# Minibinder variants against Lactobacillus gasseri ribosomal RNA large subunit methyltransferase H

The binder covered a surface of ribosomal RNA large subunit methyltransferase H formed by two helices and their neighbouring loops, where aromatic and aliphatic side chains lay among charged ones. Every structure and binding outcome described here was computed rather than measured.

Target sequence: MNIKIVCVGKLKEKYFKDGIAEYVKRMGRFAKVKIIQVPDEKAPEKLSPAEMEQVKEIEGKRILDKIKDKEYVYVTAIKGKERTSEDFAKELADLTTYGHSDITFVIGGSLGTSNAVNKRADDLISFGKFTMPHQLMRLVLVEQIYRAFMINSGSPYHK

Starting binder sequence: GDDDDLSGDDDDLKQLIKLAKEYDKAGDKEFKKFLKKNGLKSVDEFVKSVKEFVKSPSKDFKLYMKHARKIIDIYFFLASNYYRFKKKQ

Backbone model:
């Protein structure tokens, strides 16, 4: 099982970098996990709605360049479906059972994801109606994937 | 003070602490219930946990996970209740 996480922007803080790397290492017995960072688009302080869409489209192209046609793609979005940790764990197990060995998660930039990225998504997933800063979101996603593996292996980690 | 320990160009954890303090100052009853359920006596104990998370070495991952899960649990609480909280304000 291969998991790829495509993220807009860089981790800046060691407490995110080191912790996320250790979670990825510990998932190695369940899946090969790879994190790909794409550049965020530099933008002025004030953006018109049209300029916001242009930034999202540029970042979206960078995201899509890292995704192949045969991958199963989760896109994080406020308007995506919320799942319990148990439901998410079941979904991942079902995907591998039914032949999806390459699964990609997308974390967009501060403005969200482009229409093209959303259309590529096989599934839109939400972590709530409020988007927190992107470094924290990356830790949340990585921990939730780890939690799903621990649920599926019968570990008490989730409790 | 305490905010000086959260240095860097990205203020992710500072924003989370600020929002948690907003819920606390408003006297939000659901937030008080959440803190009790998760073994936190106060928002100040959460801030202490964030400081320890920032300082935790990667080789003590059990301690890191303990603090990371508290941060993530509060994130989910604040994110899930954000619309309700802001409407009340």

Each round introduced mutations into the template, the best version of the 89-residue binder up to that point.

## The patch around target Phe127 and Val140

Round 1 tested Val54Leu + Phe76Gln. Binder Val54, in helix 3, touched target Tyr15, while Phe76, in helix 4, lay against target Phe127, Val140 and Gln144. Predicted binding was weaker, and the template was retained. Leucine kept the tyrosine contact, but glutamine only grazed its neighbours. A polar amide probably suited this largely nonpolar patch poorly, although neither mutation was tested alone.

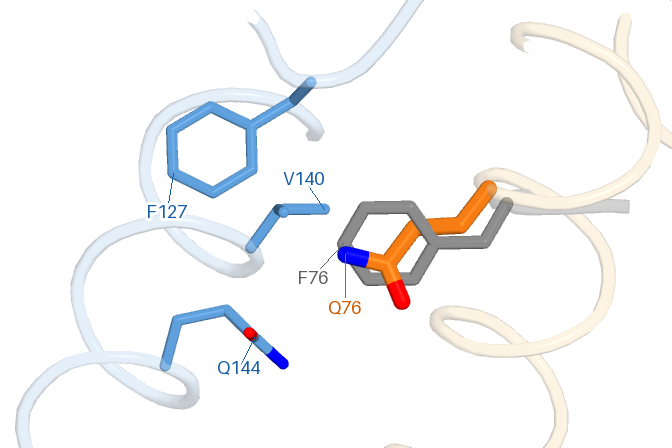
Phe76Gln is shown with the old side chain in gray, the new one in orange, and target Phe127, Val140 and Gln144 in blue. Dashes in these pictures mark polar contacts in a single prediction; a bond that most other predictions lack is treated as absent in the text.

Round 2 introduced Ala79Ser + Ser80Gln in helix 4. The alanine touched target Gly128 and Phe130, and the serine had no persistent partner. The pair was predicted to improve binding and entered the template. Binder Ser79 hydrogen-bonded to the backbone of target Lys129, while binder Gln80 remained unengaged. The bond may have helped in this setting, but neither mutation could be credited separately.

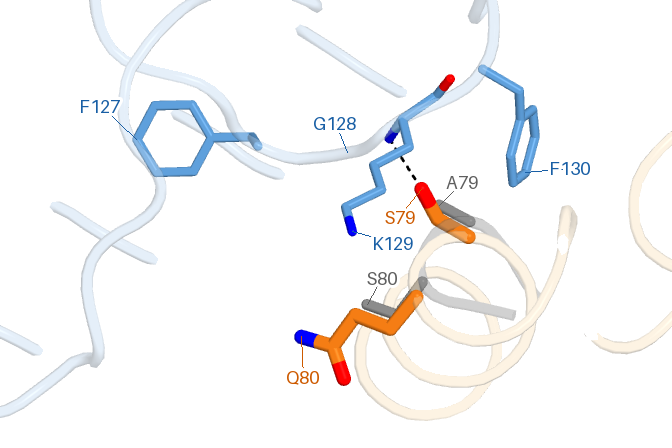
Ala79Ser + Ser80Gln is shown beside target Phe127, Gly128, Lys129 and Phe130.

In round 3, Phe76Leu alone replaced the ring resting on target Phe127, Val140 and Gln144. Computed binding went up, and the mutation was carried forward. Leucine still touched target Phe127, and binder Ser79 gained hydrogen bonds to the backbone of target Phe127 and Lys129. A smaller but still hydrophobic side chain plausibly let helix 4 settle against this loop.

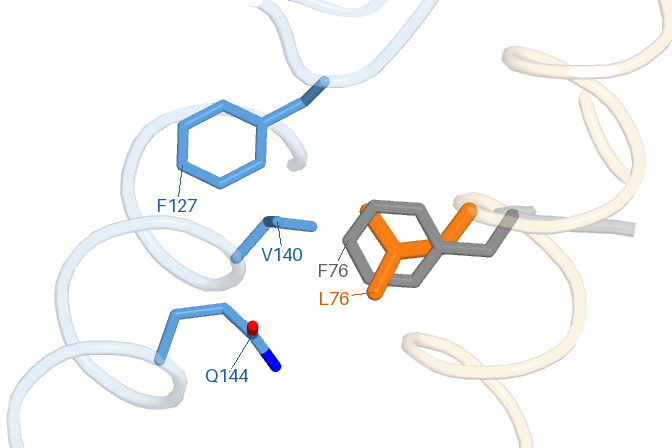
Phe76Leu is shown with target Phe127, Val140 and Gln144.

Round 4 applied Val54Ala + Leu76Phe to residues touching target Tyr15 and Phe127, respectively. The result was a predicted loss, and neither mutation was kept. Alanine still reached the tyrosine, and phenylalanine regained target Val140 and Gln144. Given round 3, the ring was the likelier cause, despite its wider contacts.

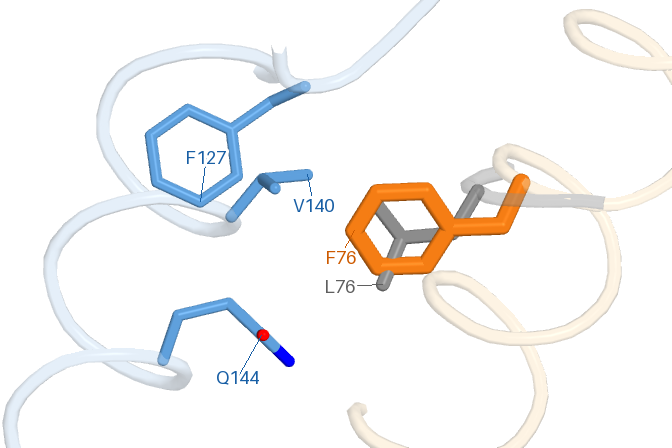
Leu76Phe is shown with target Phe127, Val140 and Gln144.

Round 5 used Ile72Val to shorten a helix 4 residue lying against target Leu139, Val140 and Glu143. Predicted binding was about the same, so isoleucine stayed. Valine no longer reached target Leu139, a contact that appeared dispensable.

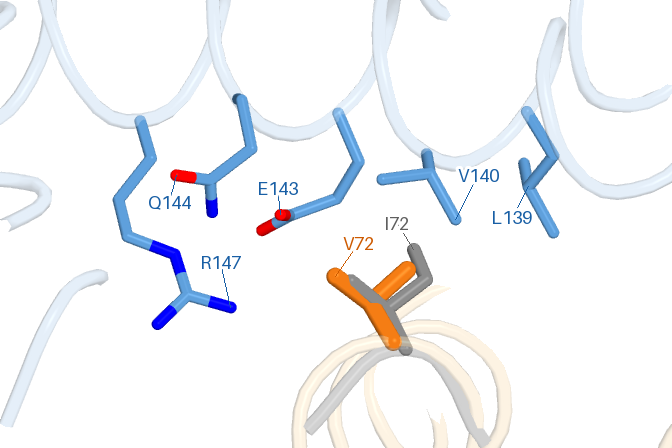
Ile72Val is shown near target Leu139, Val140 and Glu143.

Round 6 combined Gly1Asp + Ser79Ala + Tyr83Glu. The glycine had no lasting contact, the serine bonded to the backbone of target Phe127, Lys129 and Phe130, and the tyrosine touched target Lys129. Computed binding held level, and the template stood. Aspartate remained free, glutamate still met the lysine, and alanine kept only a backbone-to-backbone bond with it. The serine hydroxyl therefore seemed inessential here.

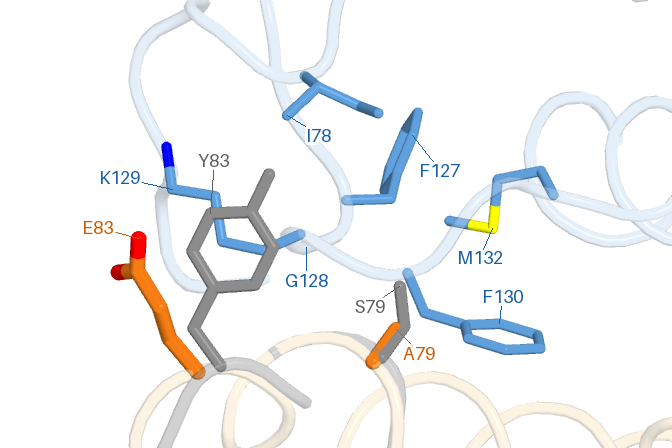
Ser79Ala + Tyr83Glu is shown beside target Phe127, Lys129 and Phe130.

## The binder's N-terminal loop and the target helices

Round 7 tested Asp10Ser + Asp73Asn. Binder Asp10, in the N-terminal loop, lacked a stable partner, whereas Asp73, in helix 4, formed a salt bridge with target Arg147. No predicted gain or loss followed, and the pair was set aside. Serine made a backbone hydrogen bond with target Glu13, and asparagine hydrogen-bonded to the arginine, perhaps compensating for the lost charge pair.

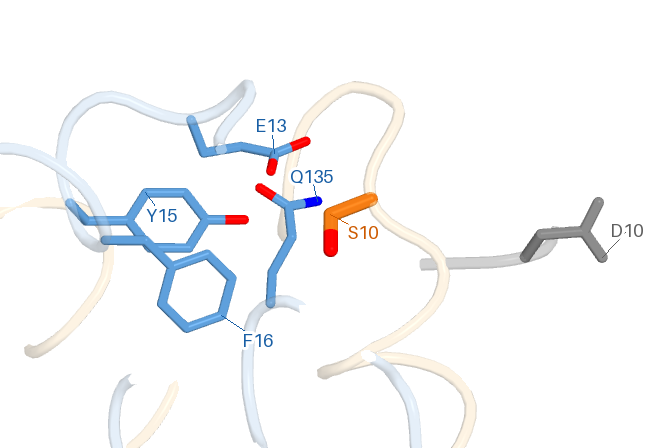
Asp10Ser is shown near target Glu13, Tyr15 and Phe16, with the old binder laid onto the new pose.

Round 8, Asp10Ser + Phe61Pro, changed the same loop residue and a helix 4 ring touching target Glu22, Tyr23 and Arg26. Predicted binding was comparable, and the template was kept. Serine only brushed target Glu13 and Tyr15, and proline scarcely reached target Arg26. A new salt bridge from binder Asp9 to target Lys12 may have offset the reduced packing.

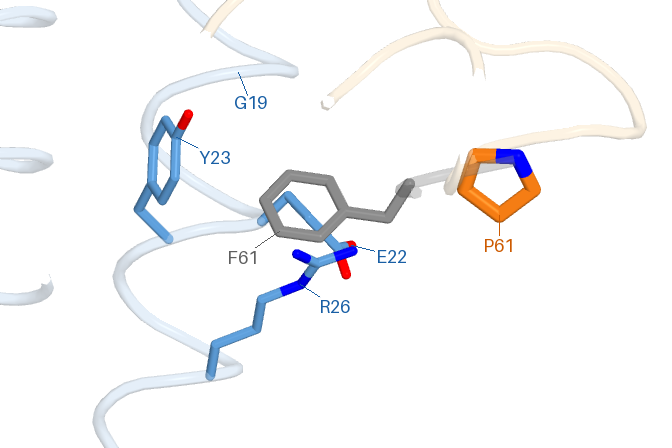
Phe61Pro is shown with target Gly19, Glu22, Tyr23 and Arg26.

In round 9, Phe61Pro + Ile72Val altered residues facing both target helices, around Tyr23 and Val140. The pair was predicted neither to stabilize nor to destabilize the complex and was dropped. Proline touched only target Glu22, and valine again lost target Leu139, suggesting that neither position needed its full bulk.

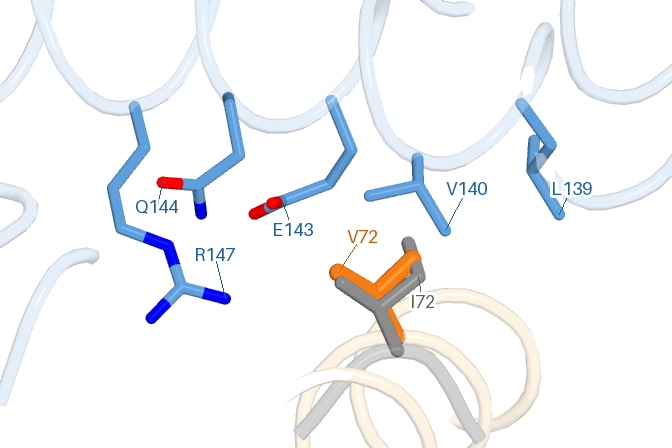
Ile72Val is shown against target Leu139, Val140 and Glu143.

Round 10 introduced Lys48Asp + Val54Ala + Tyr83Glu. The lysine, in helix 3, had no regular target contact, while the other two touched target Tyr15 and Lys129, respectively. Computed binding hardly moved, leaving the template in place. Both contacts survived and aspartate made none, further implicating Leu76Phe rather than Val54Ala in round 4.

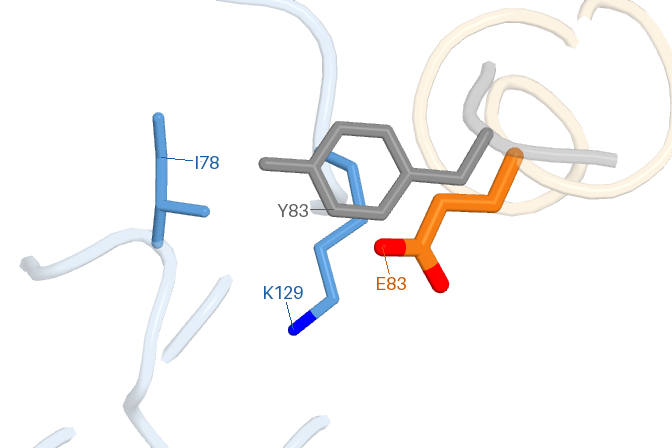
Tyr83Glu is shown with target Ile78 and Lys129.

Round 11 tested Gln15Glu + Phe53Met. The helix 1 glutamine grazed target Phe130, and the helix 3 phenylalanine met target Tyr15, Phe16 and Leu139. Predicted binding was similar, and neither mutation was adopted. Glutamate made only light contacts, and methionine retained just target Leu139, so the aromatic pairing appeared optional.

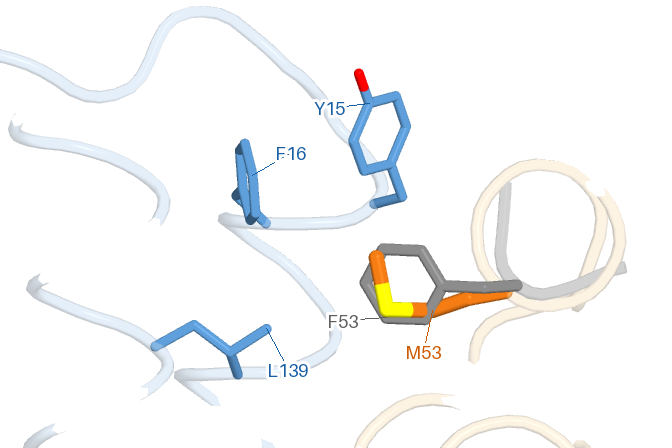
Phe53Met is shown with target Tyr15, Phe16 and Leu139.

Round 12 combined Asp12Glu + Ile72Ala + Tyr83Glu. The helix 1 aspartate hydrogen-bonded to the backbone of target Gln135 and Leu136, the isoleucine touched target Leu139, Val140 and Glu143, and the tyrosine met target Lys129. The predicted effect was neutral, and the template remained. Binder Glu12 preserved both bonds, Ala72 kept target Val140 and Glu143, and binder Glu83 skimmed the lysine. Either carboxylate could probably accept bonds from the backbone amides that begin this target helix.

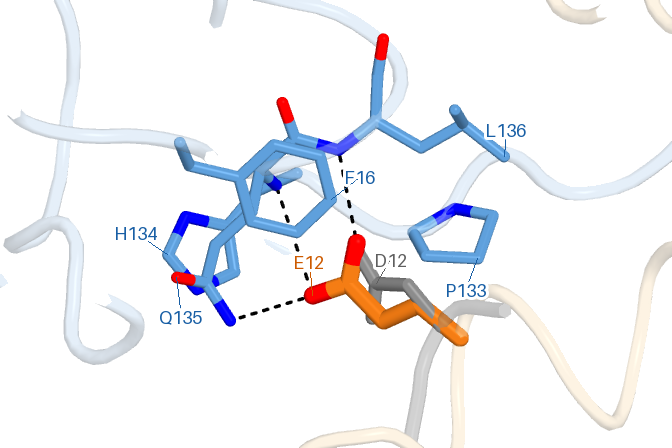
Asp12Glu is shown near target Pro133, Gln135 and Leu136.

## The target loop around Lys129 and Met132

Round 13 placed Tyr82Leu + Tyr83Trp in helix 4, where both tyrosines touched target Lys129 and the first also met target Phe130. Computed binding was essentially unchanged, so both tyrosines stayed. The replacements kept the same partners, suggesting loose requirements for shape.

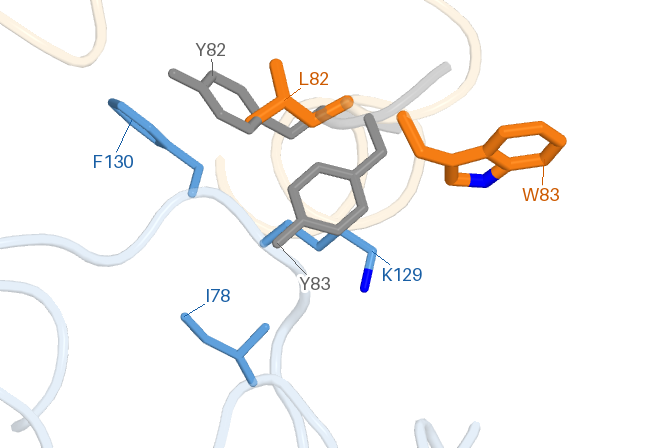
Tyr82Leu + Tyr83Trp is shown with target Ile78, Lys129 and Phe130.

Round 14 tested Ile17Val + Ser79Ala + Gln80Arg. The helix 1 isoleucine had no steady partner, the serine bonded to the target loop's backbone, and the glutamine by then touched target Glu82. Predicted binding stayed level, and the set was not retained. Valine remained unengaged and alanine lost the hydroxyl's bonds, while arginine added a possibly compensating bond to the backbone of target Arg83.

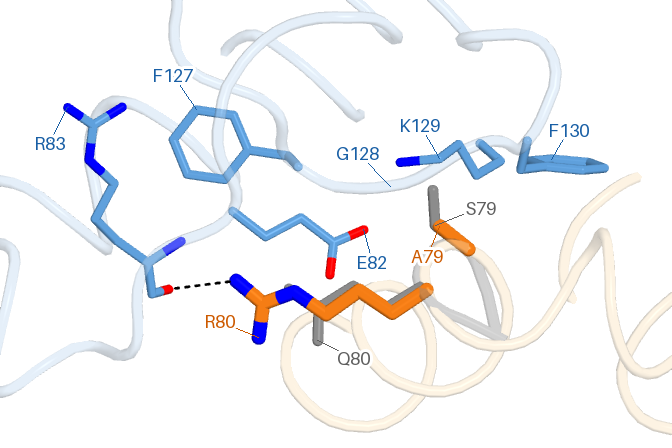
Ser79Ala + Gln80Arg is shown near target Glu82, Arg83, Gly128 and Lys129.

Round 15 combined Asp9Leu + Asp10Ser + Tyr75Val. Neither loop aspartate had a lasting contact, while the helix 4 tyrosine touched target Met137 and Val140 and bonded to the backbone of target Phe130. A slight predicted gain made this variant the template. Leucine brushed target Tyr15, serine met target Glu13 and made a backbone hydrogen bond with target Tyr15, and valine rested on target Met132. Less negative charge near target Glu13 or less bulk in helix 4 might have helped, but their effects were not separated.

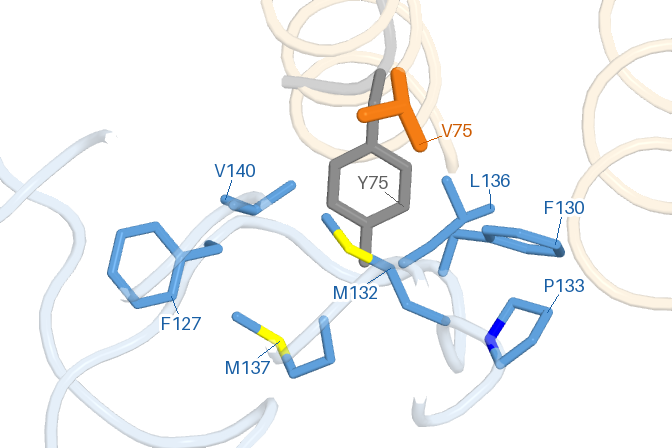
Tyr75Val is shown among target Phe130, Met132, Met137 and Val140.

## The target helix from Tyr15 to Arg26

Round 16 applied Ser10Ile + Phe61Met + Tyr83Gln. The serine engaged target Glu13 and Tyr15, the phenylalanine target Glu22, Tyr23 and Arg26, and the tyrosine target Lys129. Computed binding showed no clear shift, and the template was kept. The replacements retained only target Glu13, Glu22 and Lys129, respectively. New contacts from binder Ser56 and Pro57 may have made up the difference.

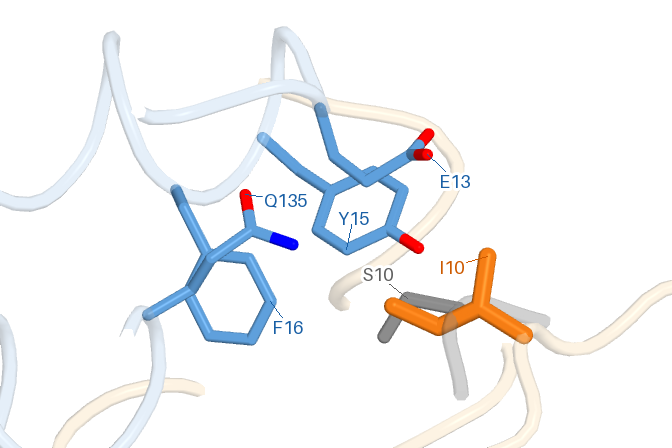
Ser10Ile is shown near target Glu13, Tyr15 and Phe16.

In round 17, Gln15Val + Val54Leu + Met65Phe changed the residues touching target Pro133 and Tyr15 and a helix 4 methionine lying against target Tyr23, Tyr146 and Tyr157. Predicted binding matched that of the template, which was retained. All those contacts persisted, with valine adding target Phe130 and phenylalanine adding target Glu22 and Arg26. These contacts did not explain the lack of change.

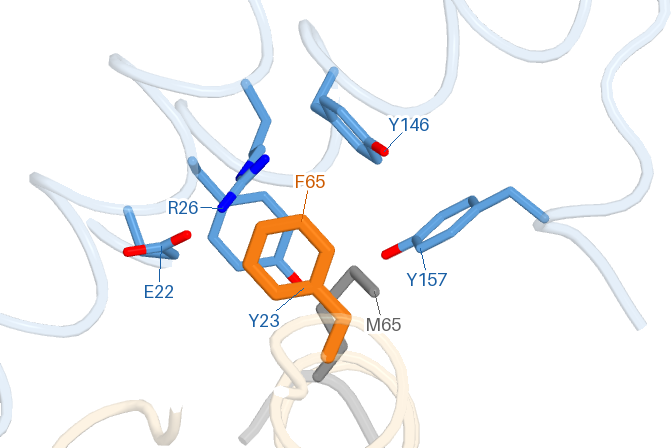
Met65Phe is shown with target Glu22, Tyr23, Arg26, Tyr146 and Tyr157.

## The interface as a whole

The best design came from round 15 and carried Asp9Leu + Asp10Ser + Tyr75Val + Phe76Leu + Ala79Ser + Ser80Gln. Its predicted binding was far stronger than that of the starting binder, and its interface was modelled with confidence.

Final binder sequence: GDDDDLSGLSDDLKQLIKLAKEYDKAGDKEFKKFLKKNGLKSVDEFVKSVKEFVKSPSKDFKLYMKHARKIIDIVLFLSQNYYRFKKKQ

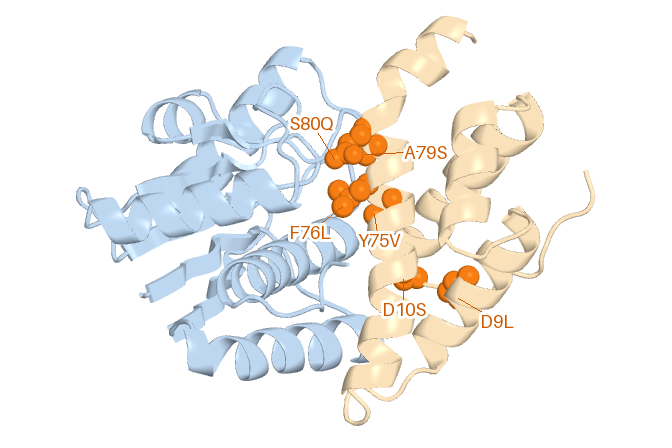
The final complex is shown with the target in pale blue, the binder in pale orange, and side chains that differ from the start as orange spheres.

The predictions favored a hydrophobic face on binder helix 4, most clearly leucine at position 76 against target Phe127 and Val140. Binder Ser79 and Gln80 were favored as a pair, though later replaceable, and Leu9, Ser10 and Val75 were slightly favored as a group. Either acidic residue at binder position 12 engaged the backbone of target Gln135 and Leu136. Binder Leu13, Leu19, Tyr64 and Arg69 also formed part of the interface but were never varied.

Binder positions 53, 54, 61, 65, 72 and 82 accepted nonpolar side chains of different sizes, and position 83 also took polar ones. Additional contacts alone did not ensure a predicted gain. The choices to avoid were at binder position 76, where the predictions disfavored bulky phenylalanine and, less certainly, polar glutamine.